The target was the KN motif and ankyrin repeat domain-containing protein 2-like of Leptonychotes weddellii, possibly a single domain of it: MSARLLDYVVNIADSNGNTALHYSVSHANFPVVRQLLDSGVCQVDKQNRAGYSPIMLTALATLKTQDDIETILQLFRLGNVNAKASQVRAVRAADPGSPSH

The starting design was a 76-residue minibinder: MELEEFIKKAKKLVKEFGDEELEEELEELIEEVEEEEDEDKAFIALYEFMMKYPAQSGKPGSKKLFLKFLSLILSA

The two are predicted to dock like this:
Amino acid sequence: MSARLLDYVVNIADSNGNTALHYSVSHANFPVVRQLLDSGVCQVDKQNRAGYSPIMLTALATLKTQDDIETILQLFRLGNVNAKASQVRAVRAADPGSPSH
Amino acid sequence: MELEEFIKKAKKLVKEFGDEELEEELEELIEEVEEEEDEDKAFIALYEFMMKYPAQSGKPGSKKLFLKFLSLILSA
């Protein structure tokens, strides 16, 4: 499957603003959640029209196996990496201690 | 996965679901996309068709059907 097709499939939202990730999390289909996250292009923070991101929807999900838990942790790490990347850029821009040693 | 194999598996999923109107609509769409030279456009058309079905139909199990279809695409 082409990279363009993969990005489109993974991230397109329907009329409710739901992506494939929203549906897979809300339906507790964690094998599909894992497949989406492994694509490397999934927008994990996108909110649907009700204001829910896929991460928020995990609070409603029933976790039955250790694999489910690990998949949700992967989802959180991707959200956290985006936040860390933003924060690292801000810290570099504001770093007054760049050594003039 | 080639488009032809994907179409075959998609038809099986929809047939097993048992919505005859959906099956007929899929067959009509397949006839259109088999004429499409750009396989990516054909895949997109098929995917969009199935992605819209849960919201349009509201039928029990439609979201599960979509997720099976999505799993097929992601396995390609």

The site was a largely helical, hydrophobic surface. Binder helix 3 lay against target L5, Y8, V9 and I12, while helix 4 covered target A20, Y23, H27, V32 and L36. All structures and effects here were computed, by comparing predicted interfaces, and none was measured. Each mutant was made from the best design so far, the incumbent, and compared with it.

The first mutant combined I44L, M51I and K63F. I44 had rested on target L5 and Y8, M51 on I12, A13 and T19, and K63 on Y23 and H27. Following these changes, the binder was predicted to bind far more weakly. No reliable pose emerged. Losing the flexible reach of methionine or lysine may have mattered, but no single change could be blamed.

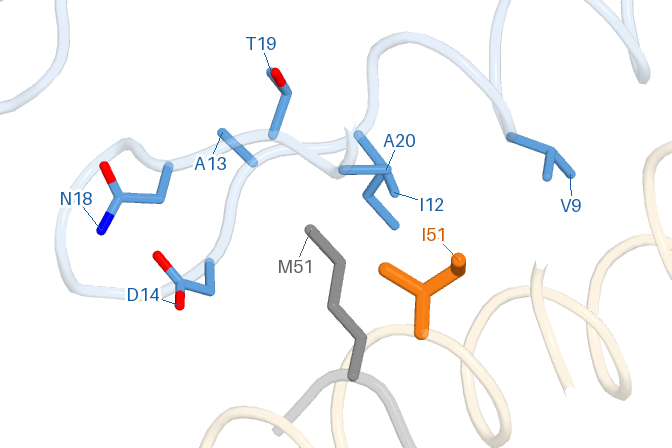
M51I near target I12, A13 and T19, with the old side chain gray, the new one orange and target residues blue. Throughout, dashed lines are the polar contacts of just the one model drawn; a bond that most other predictions lack is treated as absent in the text.

Next came F66L, S71L and I73D. F66 had lain against target A20 and Y23, S71 had grazed V32 and Q35, and I73 had touched V9. What followed for predicted binding was severe impairment, with no trustworthy placement. Aspartate against a valine was a natural suspect, since burying a charge is costly.

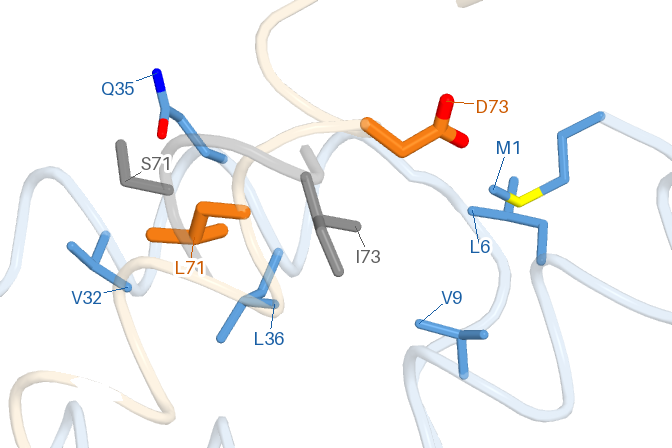
S71L and I73D with target V9, V32 and Q35.

E48Q, K64S and L74I altered a hydrogen-bond partner of target Y8, a contact with H27, and a contact with Q35 and L36, respectively. The model suggested that together they greatly hindered recognition. Without a dependable pose, the lost charges could not be separated from isoleucine's different shape.

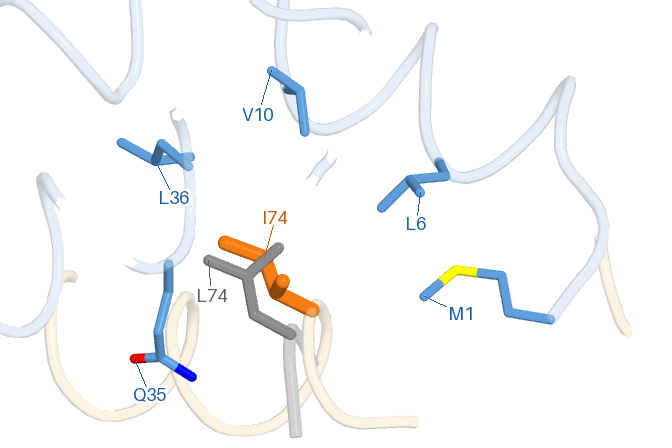
L74I beside target Q35 and L36.

E4K reversed a charge on binder helix 1, at a residue with no persistent target contact. According to the prediction, the binder was about as good at holding the target as before. The lysine also stayed clear of the interface, and the starting design remained the incumbent.

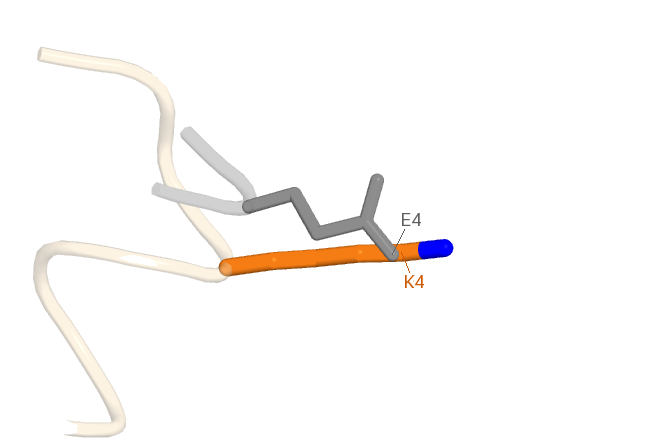
E4K, with no target residue near enough to draw.

E48D shortened the acid that hydrogen-bonded to target Y8 and leaned on it. When this was modeled, the complex was stabilized, and the mutant became the incumbent. D48 preserved both interactions. Binder Y47 now reached Y8 too, while M51 traded target I12 for Y23. The shorter side chain probably held the tyrosine with less freedom and let its neighbors settle.

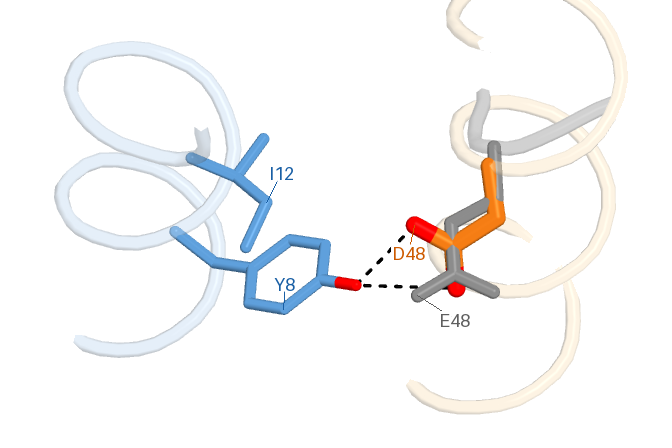
E48D with target Y8 and I12.

D48R, F66Y and L70A changed the new partner of target Y8, the ring against A20 and Y23, and the leucine on A20, V32 and L36. In predicted binding, the advantage went heavily to the incumbent. The mutant had no convincing pose. Charge reversal, an added hydroxyl and a hollow in the hydrophobic contact were all plausible costs.

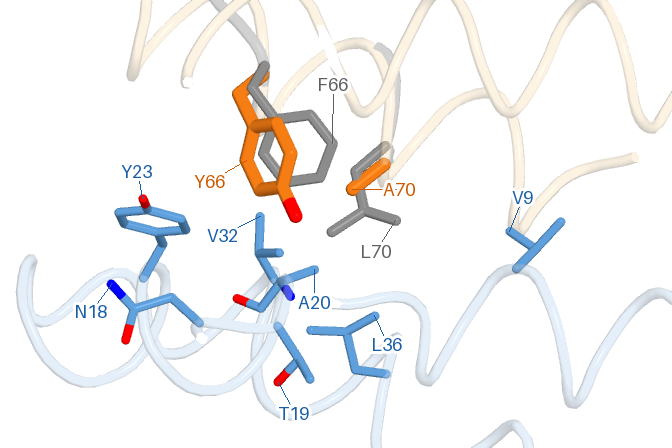
F66Y and L70A among target A20, Y23, V32 and L36.

D48N, S71T and L74F again altered the acid at target Y8, along with the serine near V32 and Q35 and the leucine on Q35 and L36. The resulting binder was expected to bind much more weakly, and could not be placed reliably. As with E48Q, an amide had replaced the acid, hinting that the charge mattered, though neither amide was tried alone.

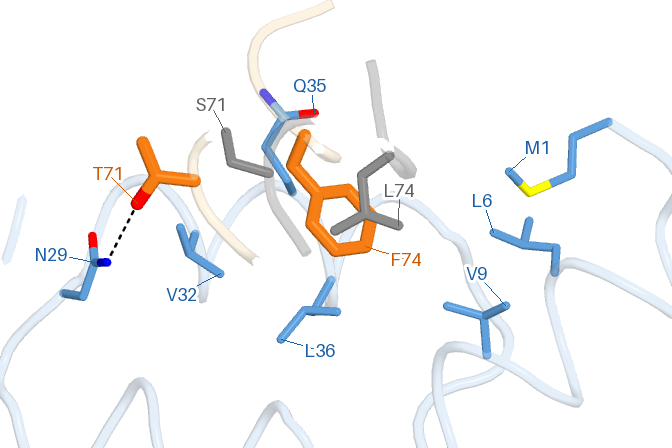
L74F and S71T near target V32, Q35 and L36.

E4K returned alongside A55G and I73L. E4 lay off the interface, A55 had brushed target D14, S15, N16 and Y23, and I73 had sat on V9. The computed result was enhanced binding, and all three changes were carried forward. L73 touched target M1 as well as V9, G55 made no lasting contact, and the backbone of binder S71 gained a hydrogen bond to Q35. Binder M51 lost A13 and Y23, and F66 lost A20. Since E4K alone had been neutral, the benefit probably came from leucine's reach, glycine's flexibility, or both.

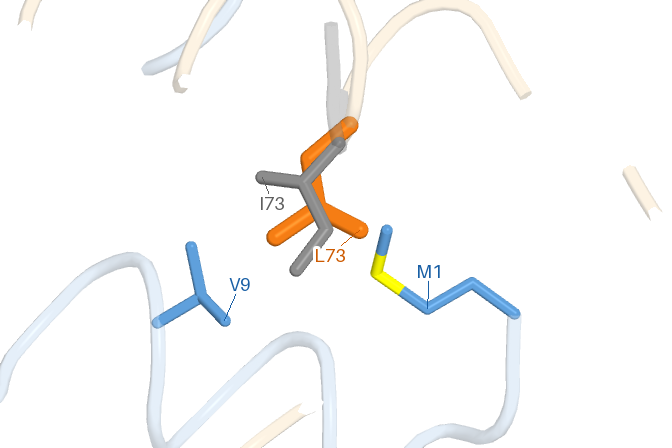
I73L with target M1 and V9.

K64E reversed the charge of a lysine that by then had no regular target contact. The model suggested that recognition was essentially unaffected, so the change was not kept. E64 only skimmed target N29, apparently too peripheral for its charge to count.

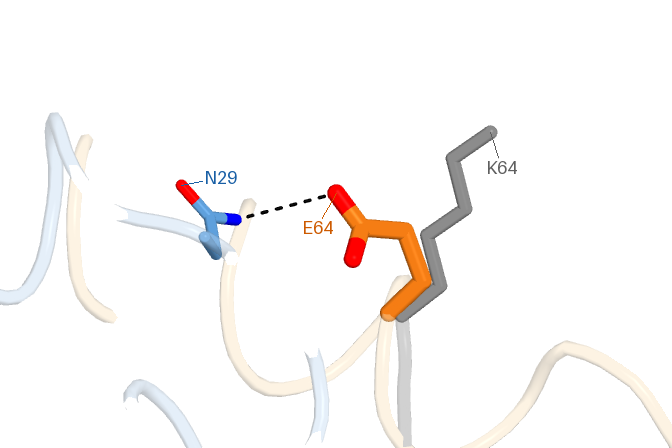
K64E beside target N29.

M51R, K63S and L70F replaced residues lying on target T19, on Y23 and H27, and on V32 and L36, respectively. According to the prediction, they made the binder far worse at holding the target. No clear pose was found. Serine could hardly span the aromatic rings as lysine had, and the larger residues may have crowded the interface.

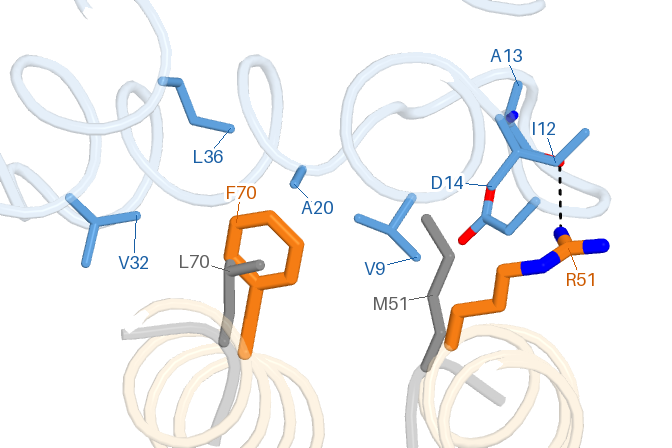
L70F and M51R with target I12, D14, V32 and L36.

I44W, M51N and L70M changed the contacts with target L5 and Y8, with T19, and with V32 and L36. When they were modeled, the complex was strongly destabilized and its geometry became uncertain. Tryptophan's bulk or asparagine's polarity could have been responsible, leaving the milder L70M hard to judge.

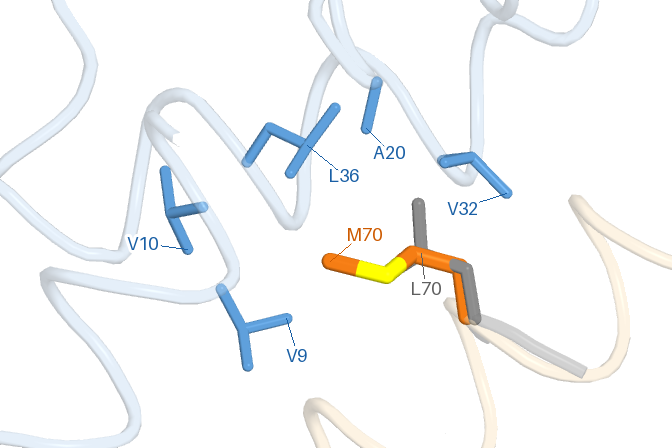
L70M among target A20, V32 and L36.

L67Y, S71I and L74Y all fell on helix 4. L67 had touched target Y23, S24 and H27, S71 had hydrogen-bonded to Q35 through side chain and backbone, and L74 had rested on Q35 and L36. The predicted comparison favored the incumbent by a wide margin, and gave the mutant no credible pose. Three larger residues on one face probably left too little room, and isoleucine lacked serine's hydroxyl.

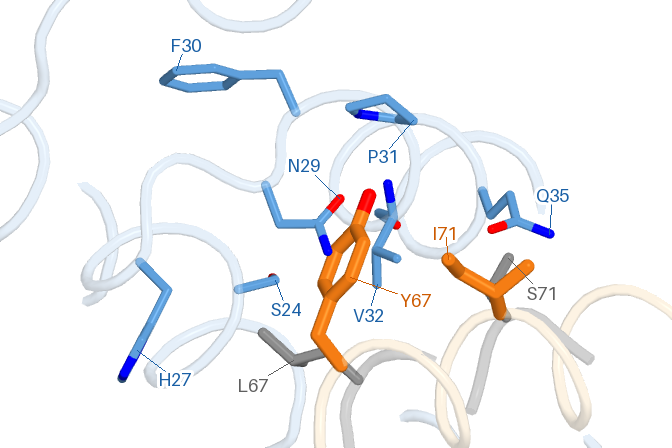
L67Y and S71I, overlaid on the incumbent's pose, near target S24, H27, V32 and Q35.

F43N, K63M and S71Y replaced the ring on target L5, the lysine along Y23 and H27, and the serine bonded to Q35. After these changes, modeled binding was far weaker. N43 and M63 retained their predecessors' partners. Y71 lay on target P31, V32 and Q35 without the hydrogen bonds, and binder Y47 lost I12. The missing bonds and a smaller, polar cover for L5 were the likeliest costs.

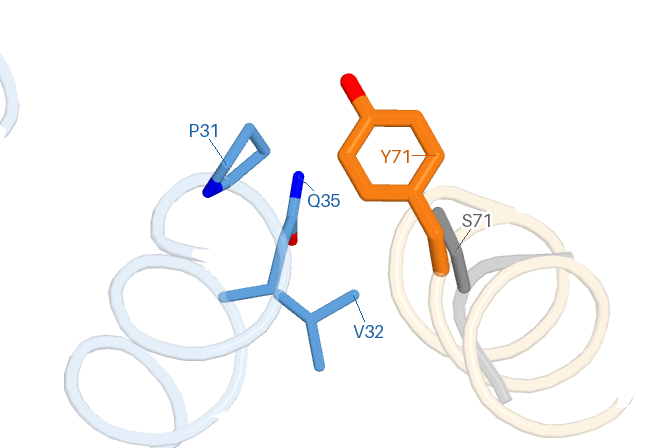
S71Y with target P31, V32 and Q35.

P54A replaced a helix 3 proline that had no sustained target contact. The predicted consequence was stronger binding, and the mutant took over as incumbent. A54 only just reached target Y23, but the backbone of binder G55 now hydrogen-bonded to N16 and F66 regained A20, although S71 lost its backbone bond to Q35. Removing proline's constraint probably let the backbone adjust toward the target loop.

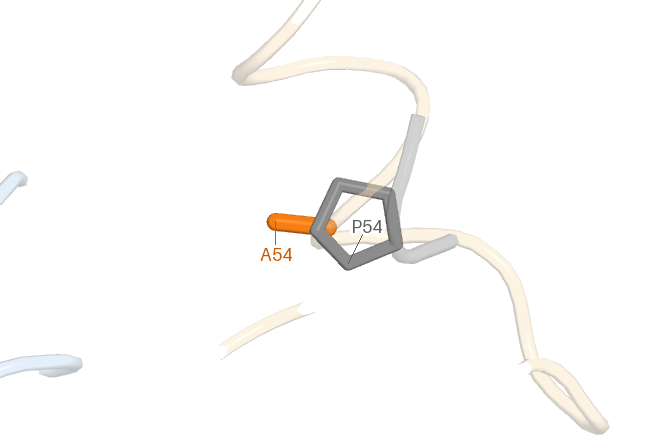
P54A, with no target residue within drawing distance.

L26F, L70V and A76Q came together. Only L70 had consistently touched the target, at V32 and L36. The model suggested that the set enhanced recognition, and all three were kept. V70 sat on A20 and V32, binder S71 recovered its backbone bond to Q35, and F26 and Q76 stayed off the interface. A compact valine may have seated helix 4 better, but indirect effects of the other two could not be excluded.

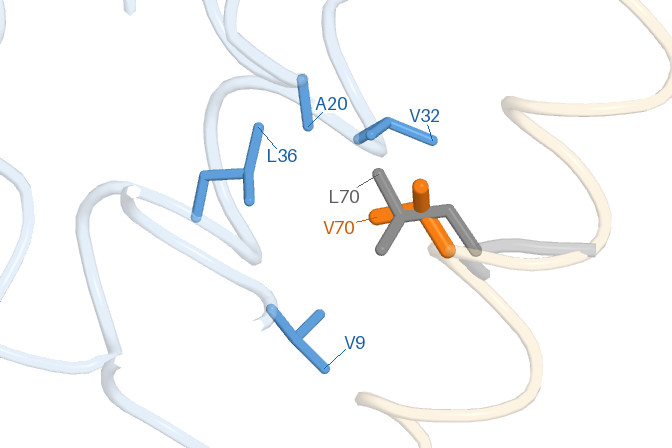
L70V with target A20, V32 and L36.

F43Y added a hydroxyl to the ring on target L5. The prediction left the binder scarcely better or worse at holding the target, and the incumbent stood. Y43 still covered L5, while binder V70 lost V32. Either ring seemed to supply the surface that the leucine needed.

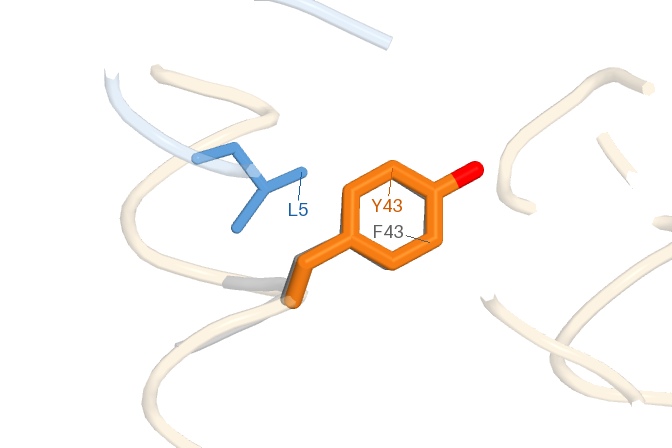
F43Y against target L5.

F17Y added a hydroxyl on helix 1, where F17 had made no stable target contact. When it was modeled, the complex was largely unaffected, and the change was dropped. Y17 also stayed away from the target. Binder V70 lost A20, a distant shift that the contacts did not explain.

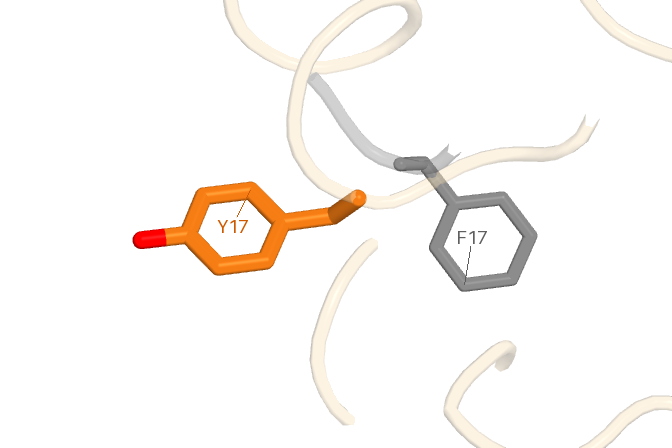
F17Y, with no target residue close enough to show.

The best design carried E4K, L26F, E48D, P54A, A55G, L70V, I73L and A76Q, and was predicted to bind far better than the start, with a confidently modeled interface: MELKEFIKKAKKLVKEFGDEELEEEFEELIEEVEEEEDEDKAFIALYDFMMKYAGQSGKPGSKKLFLKFVSLLLSQ

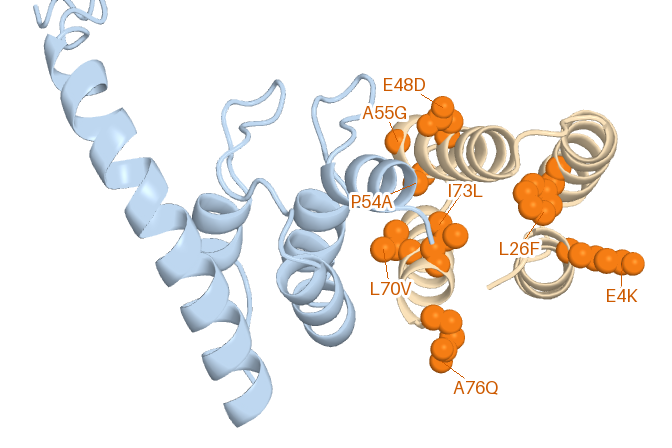
The whole final complex, with the target pale blue, the binder pale orange and side chains that differ from the start as orange spheres.

The predictions favored a hydrophobic face on helices 3 and 4, edged with hydrogen bonds. On helix 3, that meant an aromatic ring at 43 for target L5, I44 against L5 and Y8, Y47 across Y8, V9 and I12 with a bond to the V9 backbone, and flexible M51 by I12, D14 and T19. Binder D40 bonded to target S2, and aspartate was preferred to glutamate at 48 for Y8. Alanine outdid proline at 54, allowing the G55 backbone to meet target N16.

On helix 4, the favored design placed long K63 along target Y23 and H27, F66 on A20 and Y23, and small, polar S71 at Q35. Modest aliphatic residues filled the rest: L67 on Y23, S24 and N29, V70 on A20 and V32, L73 on V9, and L74 on Q35 and L36. The predictions argued against losing the acid at 48, replacing M51, K63 or S71, putting a charge at 73, or adding large rings at 44, 67, 70 or 74. Those warnings all came from combined changes, so each remained tentative.